The target is a Tir chaperone family protein from Nitratidesulfovibrio.

Target sequence: MSIMRTTAEAIASAAGWKPPVPVGQPGDATGGRYLFRLDGGLDMELLSPDGRMCILRGKVGDLPADENAANALLAECARRAVARARTRGAVLTLEDGALVLFRQLSPEEAASPDEAPRKAGEFLNDLAWWRGRVQAQSAGGDRSGNGGGAGGYDARFAGMSATWLSGR

Starting minibinder: RNFTEEEIELIAKLMEFYNFGPLIMLLLLPKEEKEKYLEKFLEIARKAEGGEDPEEVRREAKELYEEMLDEVEKALQ

Folding the sequences together gives this model.
């Protein structure tokens, strides 16, 4: 049984959810993921790029279309990310105009029927917290379509574009 | 220094795979400091791509990340 399936089943069991069903391309080190859809649009993905550790991932929100508003949001998110960096395991990143939160589970955490659900709960709390802050600050902005999904783990988890970092 | 999309993607893979700090913190540093850290992370990321010992790569990247975090925290004061 793969670590990704073991972890997903432990999380679902602890939460009282139905057994998870994988999505995407199974059968390689980066293929496939589990998607947990929660109320309020709070979605969490589970992946295992190396087949040993797992990553929890969730979308926080889109950057506003207005460049000044987007820069202000990013600066505030950066300050908050620094304040949380030593006490929270979740990491905020930017992918194609969307703010995304992720958290790695070590092989030991991913394999543990106690630790994996606890870390998923912590991640969901952090995700909800970030979504609340970003949505409140972006109130009144349009919900533009995302720039299209990056094709896979590598592209989506790359975070920032070279243009964005170079321009700042 | 203009970093290519490929270079940034390689750095971000390193950061995500080893679960340390997001690149977004670099926004809090002056441009010259930001480029310094990007260059250093890129060097480590190339070592990882080239097959260097993963434990050594993790240790080296973590040390650099913690140095960057200390500097960003000072910049906020």

All structures and outcomes here are computed predictions, not measurements.

The first trial combines binder substitutions E16R, G21K and L69R, and predicted affinity falls sharply. Originally, E16 in helix 1 rests against target F102 and F157, loop residue G21 grazes target V91, and L69 in helix 4 meets target A85 and R86. The variant cannot be placed reliably. An arginine beside target R86 might be repelled, but no substitution is isolated.

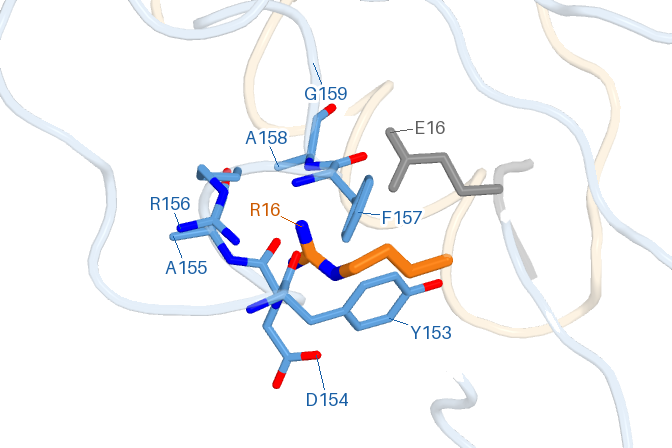
E16R laid onto the earlier pose near target R156 and F157, with the old side chain gray, the new one orange and target residues blue. Only one of the repeated predictions is pictured each time, with dashes for its possible hydrogen bonds; the discussion ignores those that don't recur across predictions.

With E9F, Y18V and L69I, the design ranks far lower. E9 and Y18 had only brushed target A155 and Q104, respectively, while L69 made firmer contact. The new pose is too uncertain to show which change matters.

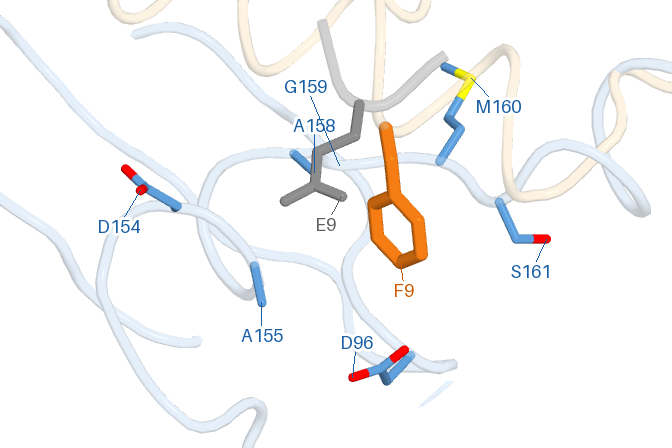
E9F laid onto the earlier pose near target A155 and M160.

N19D alone comes out behind in the prediction. This loop asparagine hydrogen-bonds to the backbone of target Q104. Aspartate lacks the amide's ability to donate a hydrogen bond, a plausible explanation, although the variant has no dependable pose.

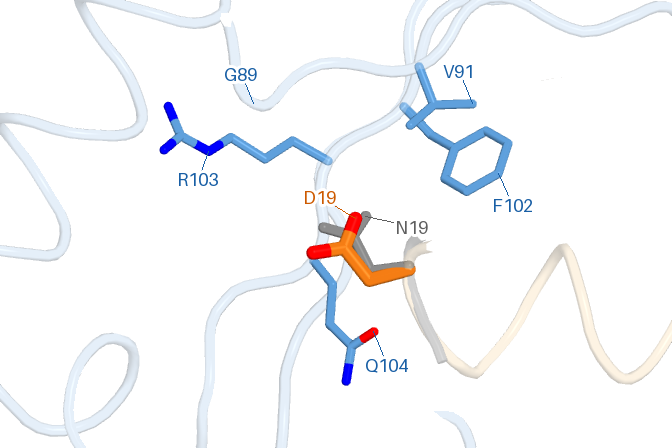
N19D beside target R103 and Q104.

The next trial brings E5Q, E9N and F20V, and predicted affinity rises. In helix 1, Q5 hydrogen-bonds to the backbone of target A155, where E5 had no lasting contact. N9 skims target A158 through M160, and V20 grazes target V91. Binder E66 gains a salt bridge to target R86, though N19 loses its backbone bond. Neutral amides may suit exposed backbone better than acids do. All three substitutions carry forward into the current lead.

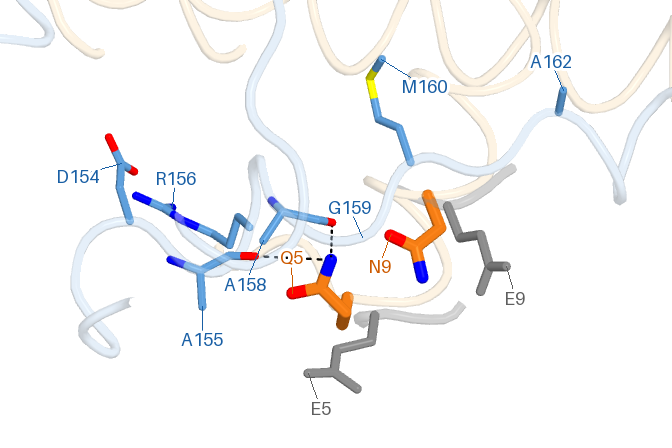
E5Q and E9N near target A155, G159 and M160.

F3P ranks lower than the current lead. Near the binder's N-terminus, proline reaches target W164, where phenylalanine had no stable partner. However, the pose moves, separating binder P22 from target V91 and breaking the E66 salt bridge. These losses may outweigh the gains.

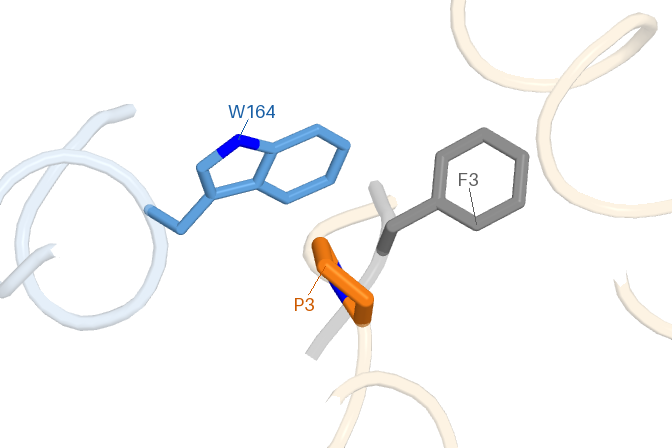
F3P beside target W164.

Predicted affinity falls with M25E. In helix 2, methionine lies against target V82. Glutamate touches both V82 and A81, but puts a charge on a nonpolar surface, probably at a cost in shedding water. As the binder shifts, its L76 loses target V82.

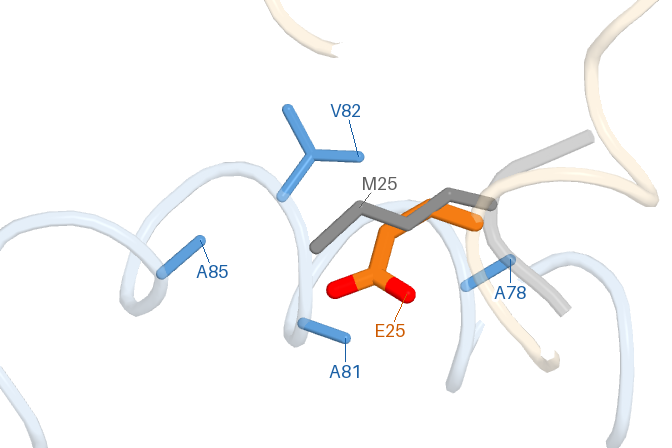
M25E facing target A81 and V82.

K13L also comes out behind in the prediction. The helix 1 lysine leans on target W164, whereas leucine only brushes target F157. Lysine's long chain may be better able to lie along the tryptophan ring.

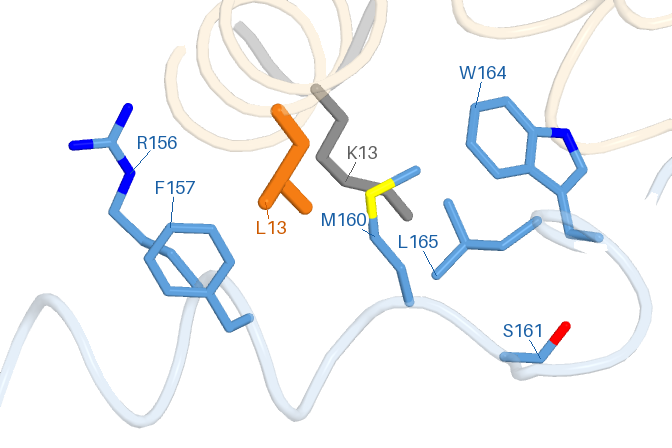
K13L near target F157 and W164.

Together, E16M, K34Q and K40R raise predicted affinity greatly. In the current lead, E16 touches target I55 and F102 and forms a salt bridge with target R57. In the shifted pose, M16 nestles among target P49, I55, W164 and L165, a hydrophobic group that should suit a flexible nonpolar chain. In helix 3, K34Q removes a positive charge near target R156, while position 40 stays clear of the interface. Better burial and less repulsion could both contribute, and all three substitutions join the current lead.

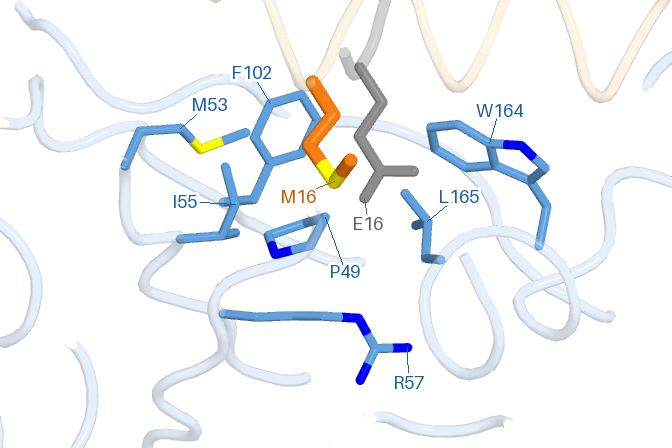
E16M among target P49, I55, W164 and L165.

A trial of I24V, E35L and L69A ranks much lower. In helix 2, I24 spans target C77, A78, L92, T93 and L94, and the shorter valine no longer reaches L94. A69 makes only glancing contact with target V82 and R86, while position 35 remains marginal. Lost hydrophobic packing at either shortened side chain could be responsible.

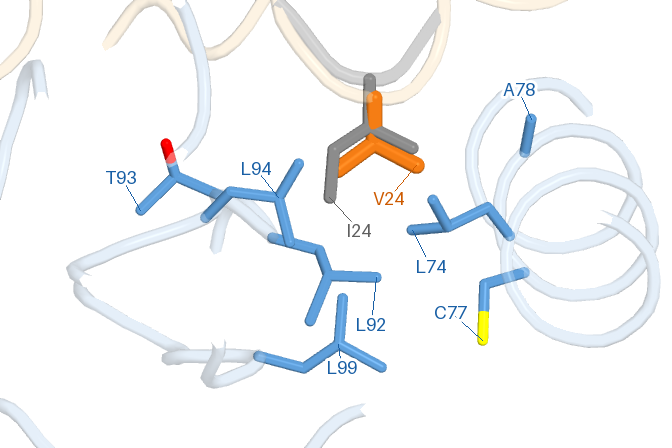
I24V near target A78, L92 and L94.

R1F, Q5R and F17W leave the design far behind in the prediction. F1 and R5 touch the target only lightly. At the end of helix 1, W17 keeps phenylalanine's contacts with target D50 and M53 and its backbone hydrogen bond to target Q104, but loses P49. Binder M16 also loses target L165. The larger ring may fit poorly, though its effect is not isolated.

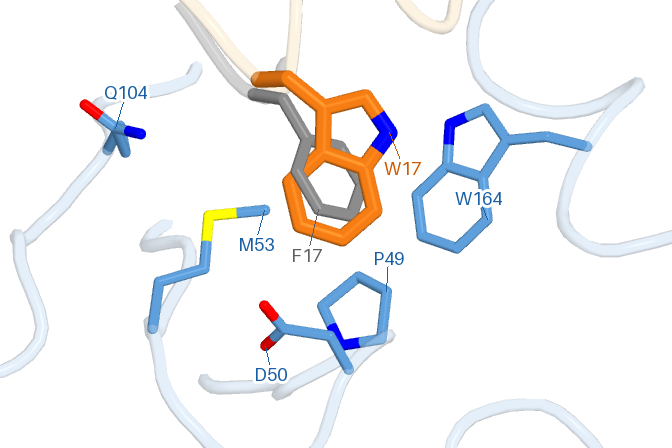
F17W near target P49, D50 and M53.

With F17E alone, predicted affinity drops. The backbone bond to target Q104 and the contact with M53 survive, but those with P49 and D50 disappear. Phenylalanine probably covers this patch better, and an acid is an unpromising neighbor for target D50.

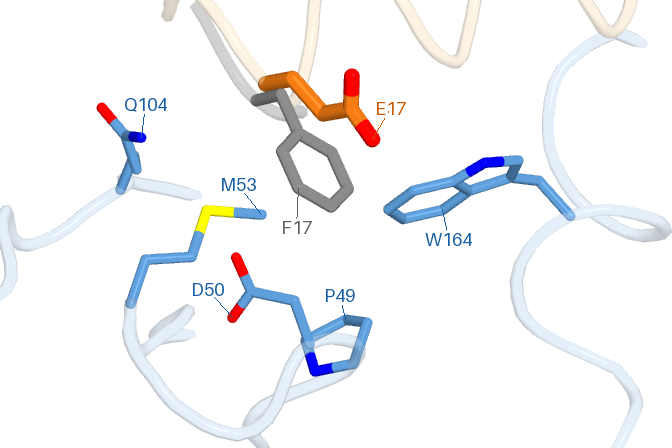
F17E near target D50, M53 and Q104.

L69E ranks far lower. Leucine had lain against target A85 and R86, and the glutamate variant has no trustworthy pose. Although a salt bridge to R86 might seem attractive, this position appears to need nonpolar bulk.

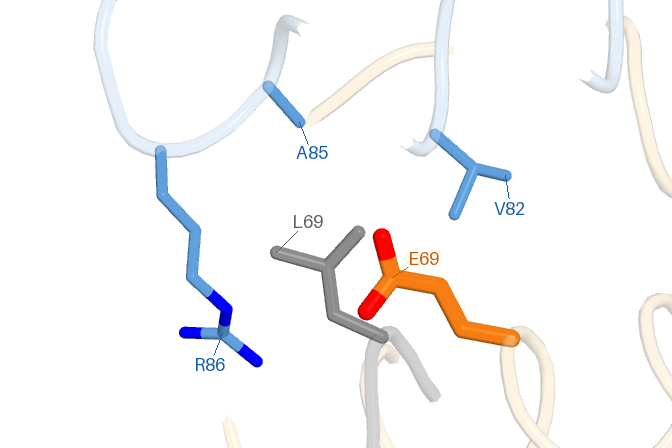
L69E beside target A85 and R86.

P30I leaves predicted affinity essentially unchanged. The loop proline only grazes target A150, and isoleucine finds no consistent partner. The pose shifts, with binder N19 losing its hydrogen bonds and I24 gaining target F157, so gains and losses may balance. The current lead keeps proline.

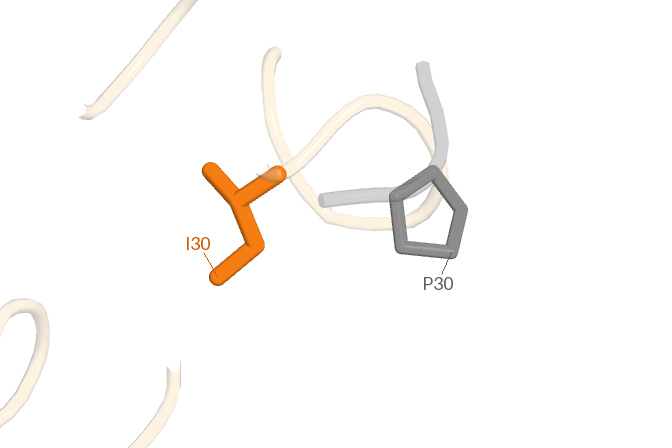
P30I, with the old binder laid onto the new pose and no target residue close enough to draw.

The combination of K31R, L38Q and L69I comes out behind in the prediction. In helix 3, R31 presses against the like-charged target R156, and Q38 loosens leucine's contact with target F157. I69 still meets target A85 and R86, so the helix 3 changes are plausible causes, though unproven.

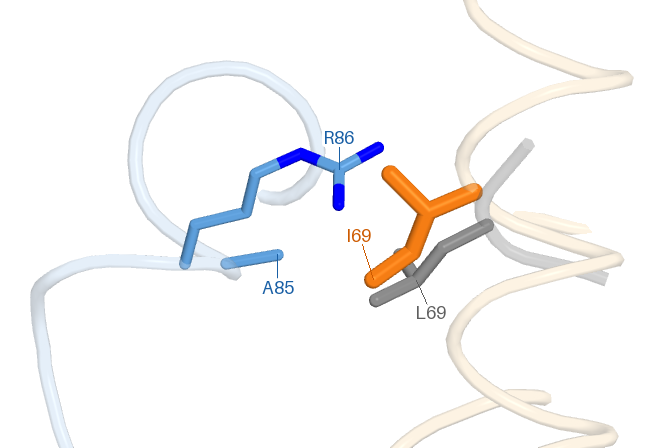
L69I beside target A85 and R86.

For K13R, L27M and D70A, predicted affinity declines. R13 loses target W164, and A70 gives up a salt bridge from helix 4 to target R86. In helix 2, M27 retains target L74 and exchanges G152 for A75 and A78. Binder N19 also loses its hydrogen bonds, leaving several possible causes.

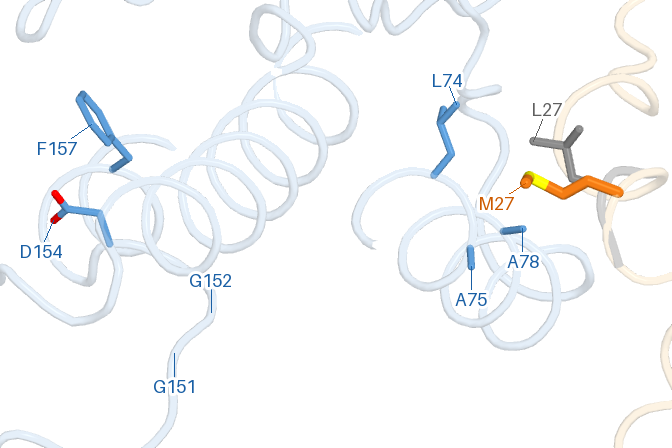
L27M near target L74, A75 and A78.

I24T lowers predicted affinity steeply. Threonine keeps target L92 and T93 but loses C77, A78 and L94. Like valine, it is shorter than isoleucine, and it also brings a hydroxyl into a largely nonpolar pocket. Filling that pocket appears important.

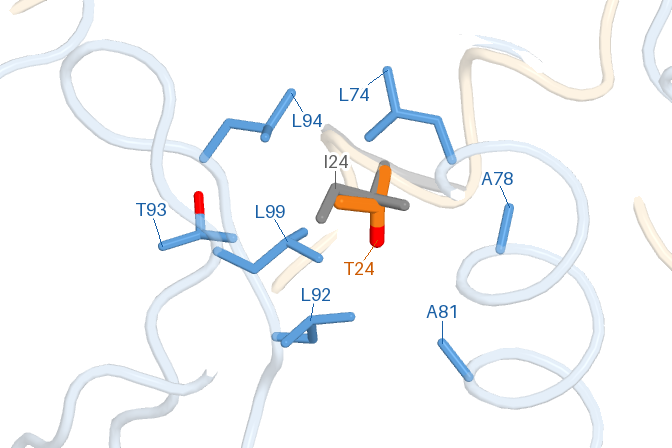
I24T near target A78, L92 and L94.

M15E ranks higher. This helix 1 position keeps its contact with target F102, while the new carboxylate accepts a hydrogen bond from target T93. Unlike the glutamate tried at position 25, it finds a polar partner, which probably helps pay for its charge. Binder Q5 and L38 also gain contacts with target G159 and R156, respectively. The substitution is kept.

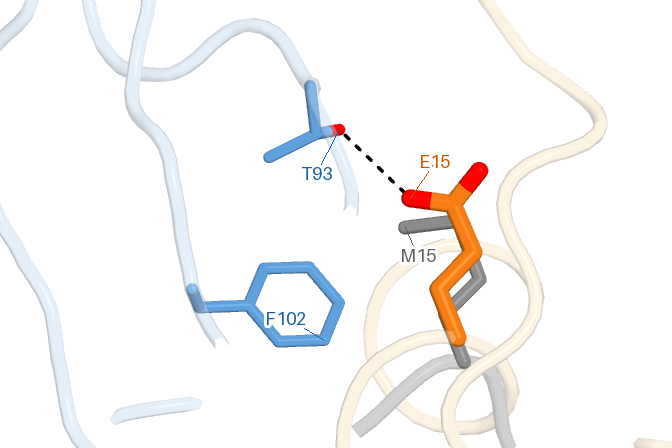
M15E beside target T93 and F102.

The best design thus carries E5Q, E9N, M15E, E16M, F20V, K34Q and K40R. It ranks far above the start in predicted affinity, and its interface is modelled with confidence.

Final sequence: RNFTQEEINLIAKLEMFYNVGPLIMLLLLPKEEQEKYLERFLEIARKAEGGEDPEEVRREAKELYEEMLDEVEKALQ

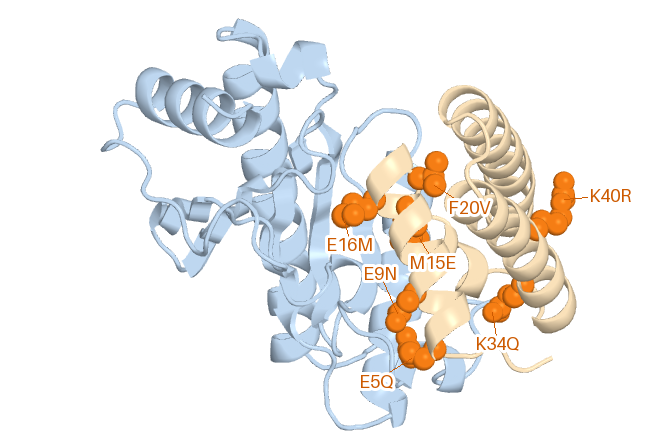
The final complex, with the target pale blue, the binder pale orange and side chains that differ from the start as orange spheres.

For this target, the predictions favor well-fitted hydrophobic side chains bordered by specific polar contacts. Single substitutions support binder I24 in the pocket around target A78, L92 and L94, L69 against A85 and R86, M25 against V82, and F17 over P49 and M53. Binder M16 suits the cluster around target I55 and W164, although it was tested only alongside other changes.

Among polar residues, the predictions favor binder K13 along target W164, E15 bonded to T93, and N19 bonded to the backbone of G89 and Q104. The final model also pairs binder Q5, N9 and Q34 with the target's G159–M160 backbone, T163 and R156, respectively, and sets the acids E66, D70 and E73 around target R86. The changes to avoid are smaller or polar residues at binder position 24, acids at 17, 19, 25 or 69, leucine at 13 and, more tentatively, positive charge crowding target R156.